User: The target is a DUF538 domain-containing protein from Petrosaviidae, possibly a single domain of it: MASQTIESYREGAEIVRGDALCKKKSIELLEELNLPKGLFPLEDIEEFGYNRAVGFVWLVQKKKREHTFKKIKQVVSYAAEVTAFVEKGKLKKVMGVKVRELLLWLTVVEVFIEDATIGKITFKTSTGYPIAFMFLRSTLESKEREMQLRKRKIKEFLN

The starting design is a 63-residue minibinder: NNFSESEEERITSYQYLIIRDFFEEGIEDQEEFTAYFSKKHGLSPETTRFLMRRLKEIFDEND

The two are predicted to dock like this:
């Protein structure tokens, strides 16, 4: 069942159902906004809605899902209902998205292009601390080892 | 669960700051860190210890 926010924006919205069409529409919207096409890697999508008059988008998938962006070694969690307000290059008031950082799930509140010339995209979290991602960078080969070392150091410190 | 969703998010935010400050400051003594963190963020030392105990539980679960 959709949230009250989704229900309040249905009138006048472009609403589609079915996984294939929802994926297509979400990718088309991301391209229109100059955001990465893979930003919403949802599956079994039941509904996509976009209220263009107010810039509100929602996606409803069958169940909560985690996705790993392999090139940047980042795990992101997507709730069954994901919503945002949109503008060129930015998602605002994001709901239903969390990023995994050192075993913590941090709530994402904004996503924006910080530097389009190098493809830098930033996830702003509710902690106020941004987590920046860079696409098409090869400097990530040692990140997994460094992350495991950091996790071990924190665990030792907390003991 | 004794904490609302918004309270849990606040706890997680402080836990992230604990991790960040640990790596940025290099304070390895728990009692020294507790005093530093509590003063910096306007928390009682008891609150900081609570946050650290919850964080330890997360790491012990190996998620």
């Amino acid at each position: 069942m959709a949230s009250q926010t989704i229900e309040s924006y249905r009138e006048g919205a472009e609403i589609v159902r079915g996984d294939a069409l929802c994926k297509k529409k979400s990718i088309e919207l991301l391209e229109e906004l100059n955001l990465p096409k893979g930003l919403f890697p949802l599956e079994d999508i039941e509904e996509f809605g976009y209220n263009r008059a107010v810039g509100f988008v929602w996606l409803v998938q069958k169940k909560k899902r985690e996705h790993t962006f392999k090139k940047i070694k980042q795990v992101v969690s997507y709730a069954a209902e994901v919503t945002a307000f949109v503008e060129k290059g930015k998602l605002k008031k994001v709901m239903g998205v969390k990023v995994r950082e050192l075993l913590l799930w941090l709530t994402v509140v904004e996503v924006f292009i910080e530097d389009a010339t190098i493809g830098k995209i930033t996830f702003k979290t509710s902690t106020g601390y941004p987590i920046a991602f860079m696409f098409l960078r090869s400097t990530l080969e040692s990140k997994e080892r460094e992350m495991q070392l950091r996790k071990r150091k924190i665990k030792e410190f907390l003991n | 669960n004794n904490f609302s969703e918004s309270e849990e998010e606040r706890i997680t935010s402080y836990q992230y700051l604990i991790i960040r400050d640990f790596f940025e400051e290099g304070i390895e003594d728990q009692e020294e860190f507790t005093a530093y963190f509590s003063k910096k963020h306007g928390l009682s030392p008891e609150t900081t210890r609570f946050l650290m105990r919850r964080l330890k539980e997360i790491f012990d679960e190996n998620d």

Where does it sit?

Expert: All structures and binding outcomes here are computed rather than measured. Residues numbered 100 and above are the target's, and the others named are the binder's.

Binder helix 1 lies across the target's strands and loops at E101 to T107 and T127 to Y129, reaching the target helix that carries R150, I154, F157 and L158. Helix 2 meets F157, while helix 3 contacts both L103 and that target helix.

User: What does E8Q+F59L do?

Expert: It gives a poorer predicted binder that cannot be placed reliably. E8 in helix 1 has no steady target contact, whereas F59 in helix 3 rests against L103, K151 and I154. Losing that ring is the likelier cause, though neither substitution is isolated.

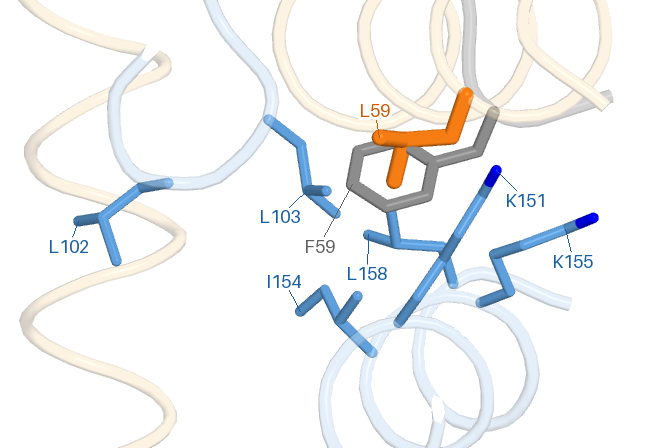
F59L near L102, L103, K151 and I154, with the old side chain gray, the new one orange and target residues blue. Dashes in these pictures mark polar contacts in a single prediction; some don't hold up in repeat predictions, and the text doesn't count them.

User: And Q15M+F59Y?

Expert: This is a predicted gain and becomes the running best. M15 in helix 1 touches L104 as glutamine does, but offers it a nonpolar partner. Y59 keeps the phenylalanine's contacts, adds K155 and L158, and hydrogen bonds to the L102 backbone. Either substitution could contribute, even as I19 loses L104 and F22 loses I154.

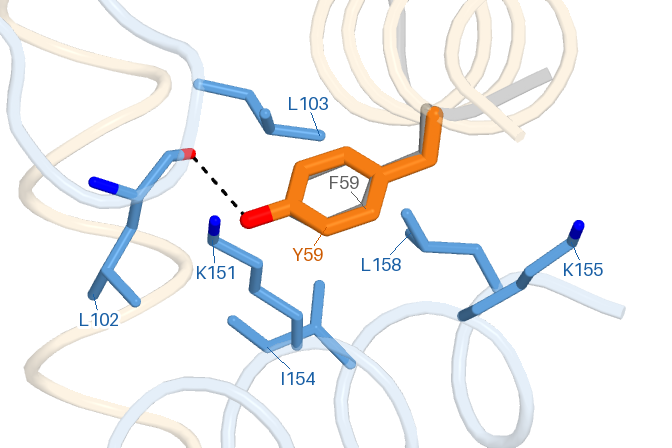
F59Y beside target L102, L103, K151, I154, K155 and L158.

User: How does S13N+I58V fare?

Expert: It is expected to enhance affinity and is carried forward. In helix 1, N13 retains serine's contact with T127, and its longer amide hydrogen bonds to the S126 side chain and backbone. In helix 3, V58 keeps L103 and adds L104. Polar anchoring and hydrophobic fit may both help.

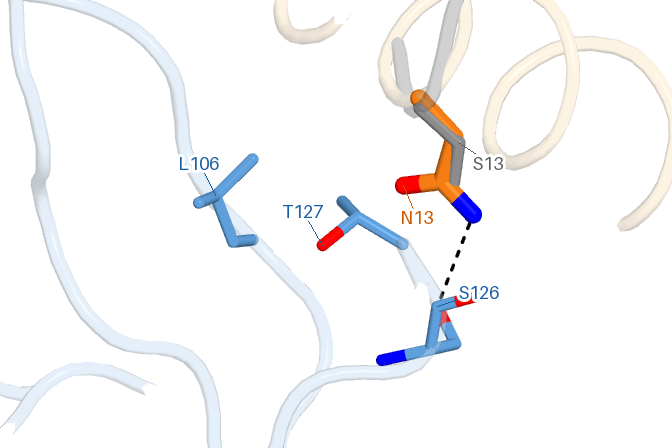
S13N beside target L106, S126 and T127.

User: What about I19M+F23L+Y59L?

Expert: The predicted loss is large. In helix 1, M19 adds L104 and L23 gives up K153. L59 loses the L102 hydrogen bond along with L103, K151 and L158, and V58 leaves L103 and L104. Helix 3 plausibly loosens its hold on that loop, although the substitutions cannot be separated.

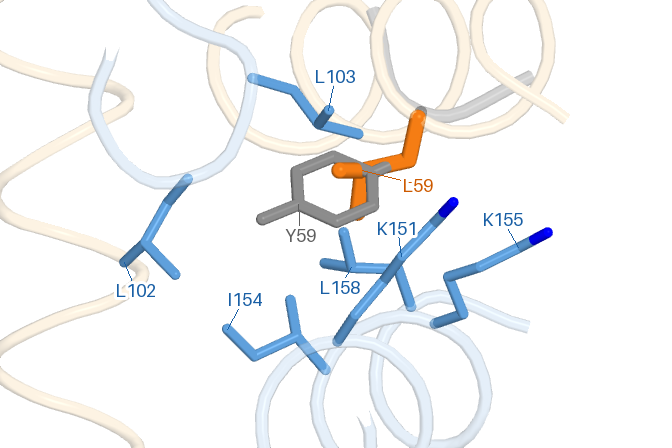
Y59L among target L102, L103, K151, I154, K155 and L158.

User: What happens with R20Y+Y59D?

Expert: It is a far poorer predicted binder, with no dependable placement. In the running best, R20 of helix 1 lies against Y129. Aspartate at 59 would replace the ring with a short, charged group near L103, I154 and L158, probably a poor match.

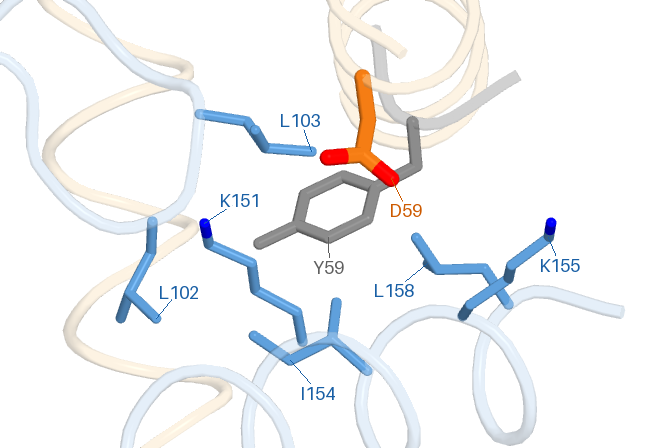
Y59D laid onto the earlier design's pose, near target L102, L103, I154 and L158.

User: And R20F+I27R?

Expert: This is predicted to impair binding severely, and its pose is uncertain. Loop residue I27 only grazes F157, so replacing R20 beside Y129 may matter more, but the new charge at 27 could also disturb the binder.

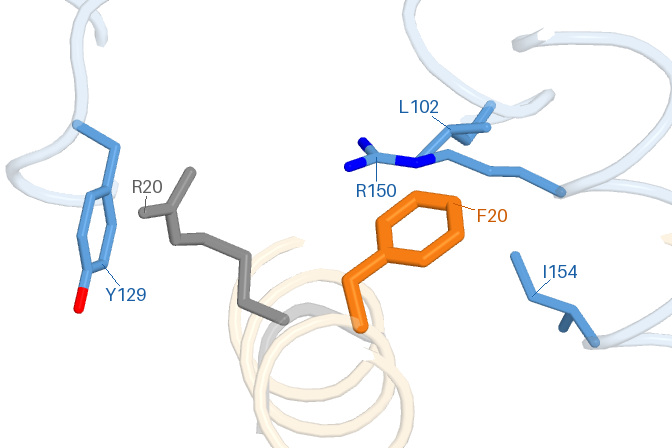
R20F laid onto the earlier design's pose, near target L102, Y129, R150 and I154.

User: How about I19L+F23Q?

Expert: Predicted binding is essentially unchanged, so the running best stays. L19 keeps L102 and I154 and adds L104. Q23 merely brushes the target, where F23 lies against R150, K153 and I154. Either that ring is dispensable or the substitutions offset each other.

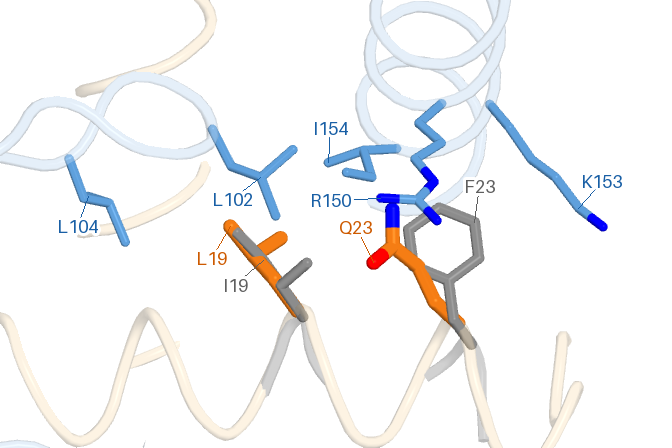
I19L+F23Q beside target L102, L104, R150, K153 and I154.

User: What does R20N+F23Q give?

Expert: A large predicted loss. N20 keeps Y129 and hydrogen bonds to it, while Q23 bonds to R150 but loses K153 and I154. Since F23Q is tolerated alongside I19L, suspicion falls on R20N, though its contacts do not explain the loss.

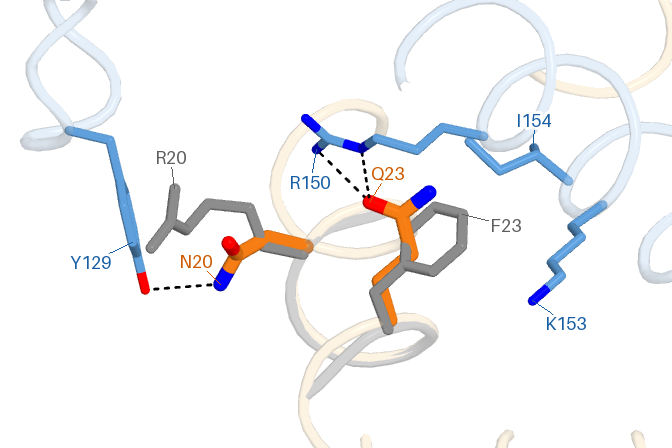
R20N+F23Q beside target Y129, R150, K153 and I154.

User: And I19V+E28D?

Expert: It is expected to reduce affinity sharply. V19 still touches L102 and I154, and loop position 28 skims F157 either way. Valine may fill the hydrophobic space less fully, but the contacts show no clear cause.

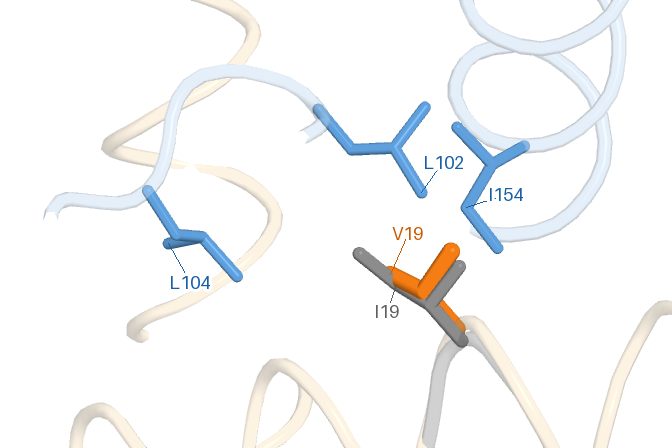
I19V beside target L102, L104 and I154.

User: What about L55M+Y59W?

Expert: This variant is a poorer predicted binder. M55 in helix 3 keeps leucine's contact with L158. W59 hydrogen bonds to the backbone of K151 instead of L102 and loses L158, while K56 also leaves L158 and V58 leaves L104. The bulkier ring may seat helix 3 less well.

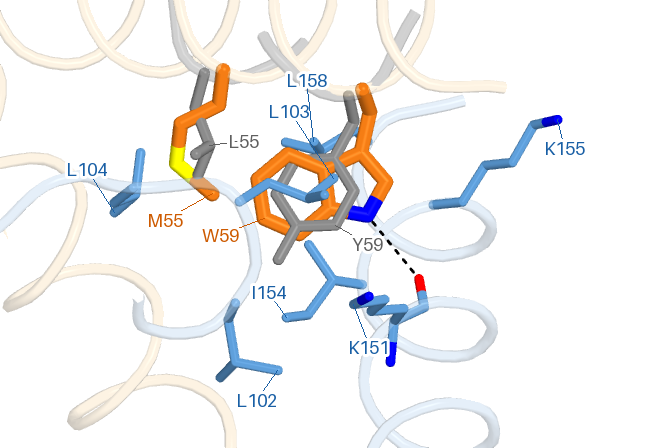
L55M+Y59W among target L102, L103, L104, K151 and L158.

User: How does E9D+N13Q+E28R compare?

Expert: It is predicted to impair binding. D9 in helix 1 keeps hydrogen bonds to T107 and S126 but no longer nestles against T107. Q13 touches S126 without asparagine's hydrogen bonds, and R28 remains peripheral. Side-chain length seems to matter at this polar patch.

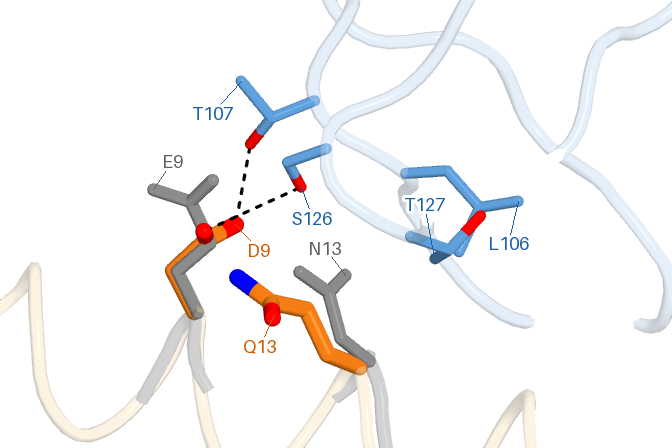
E9D+N13Q beside target L106, T107, S126 and T127.

User: And L17Y+L55Y+Y59H?

Expert: Predicted binding falls steeply. Y17 in helix 1 keeps Y129 and adds a hydrogen bond to the T127 backbone. Y55 takes over the bond to the L102 backbone, while H59 bonds to the K151 backbone and loses I154 and L158. I19 also loses I154, and V58 loses L104. The new bonds apparently cannot compensate for disrupted hydrophobic packing.

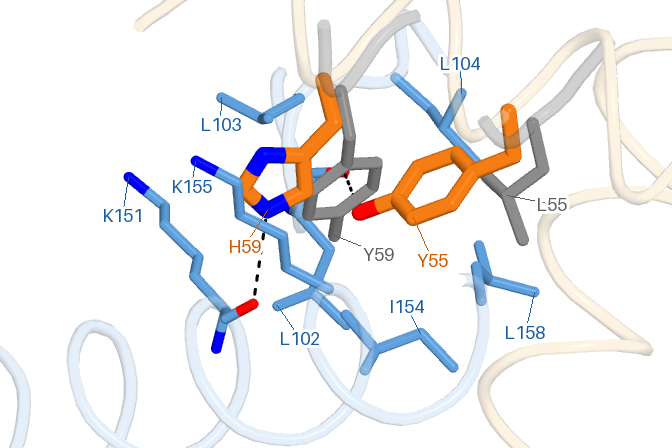
L55Y+Y59H among target L102, L104, K151, I154 and L158.

User: What happens with N13H+E28Y?

Expert: It is a much poorer predicted binder. H13 keeps T127 but loses the S126 hydrogen bonds, and Y28 hardly reaches F157. L17 and R20 lose Y129, and E9 no longer rests against T107, suggesting that histidine unsettles helix 1.

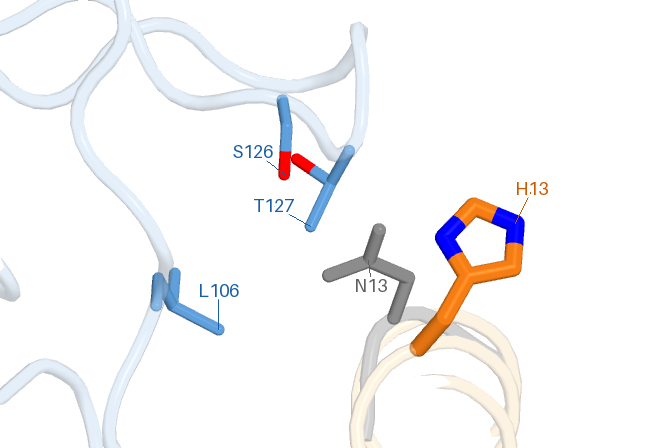
N13H beside target L106, S126 and T127.

User: How about L17F+F23L+D63A?

Expert: It is predicted to improve binding and becomes the running best. F17 spans T127 as well as Y129. L23 keeps R150 and I154 but drops K153, and terminal A63 trades a salt bridge with K155 for simple contact. I19 gains L104, F22 gains I154 and Y59 gains K155. Broader packing may outweigh the lost hydrogen bonds from E9 to T107 and from N13 to the S126 backbone, though no single substitution can be credited.

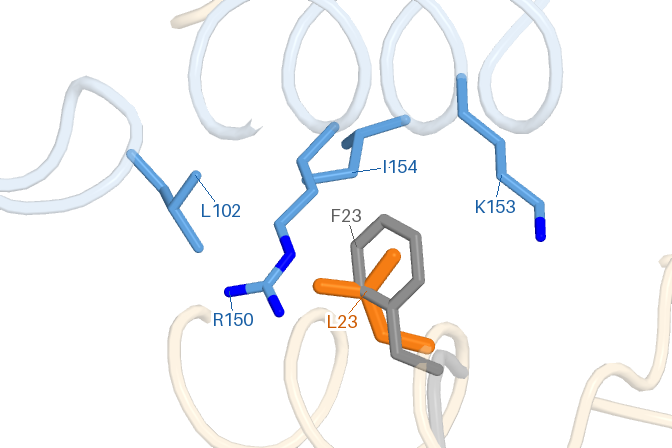
F23L beside target L102, R150, K153 and I154.

User: What does Y16N+F22E do?

Expert: It brings a large predicted loss, with no trustworthy pose. Both rings sit in helix 1, Y16 against E101, L104, L106, T127 and Y129, and F22 against K153, I154 and F157. Smaller polar or charged side chains probably cannot cover these largely hydrophobic surfaces.

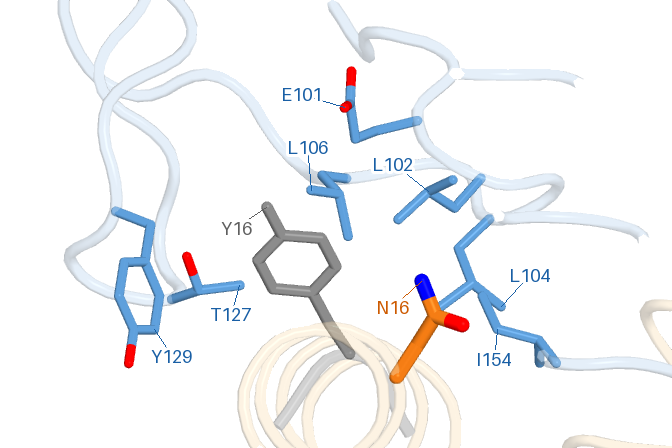
Y16N laid onto the earlier design's pose, near target E101, L104, L106, T127 and Y129.

User: And Y16F+F33M?

Expert: This is expected to reduce affinity greatly, and its placement is unresolved. Y16F removes only a hydroxyl, while F33M removes the helix 2 ring that meets F157. Either could be responsible.

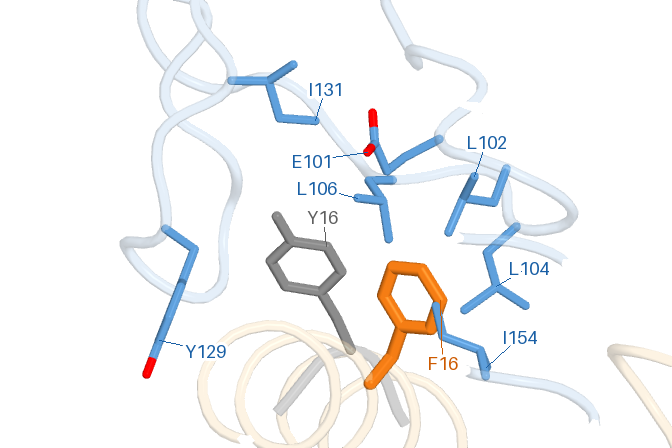
Y16F beside target E101, L104, L106 and Y129.

User: Which design is best overall?

Expert: The one carrying S13N+Q15M+L17F+F23L+I58V+F59Y+D63A, a far better predicted binder than the start, with a confidently modelled interface: NNFSESEEERITNYMYFIIRDFLEEGIEDQEEFTAYFSKKHGLSPETTRFLMRRLKEVYDENA

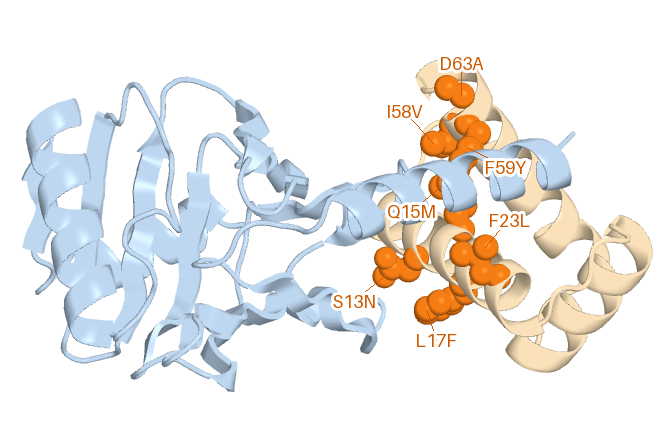
The whole final complex, with the target pale blue, the binder pale orange and side chains that differ from the start as orange spheres.

User: What does this target want from a binder?

Expert: The predictions favor hydrophobic cover for target L102 to L104, I154, F157 and L158, supplied by M15, I19, F22, F33, L55 and V58. Tyrosine suits 59, where it combines ring packing with a hydrogen bond to the L102 backbone. Around T127 and Y129, they favor aromatic Y16 and F17 alongside the long R20. At the polar edge, E9 and N13 reach S126. Position 23 need not be aromatic, and the salt bridge at 63 appears dispensable.

Because substitutions come in groups, the cautions are inferences: avoid replacing Y59, Y16 or R20, enlarging N13, shrinking I19 to valine, or removing the rings at 22 and 33. Extra hydrogen bonds alone do not ensure a predicted gain.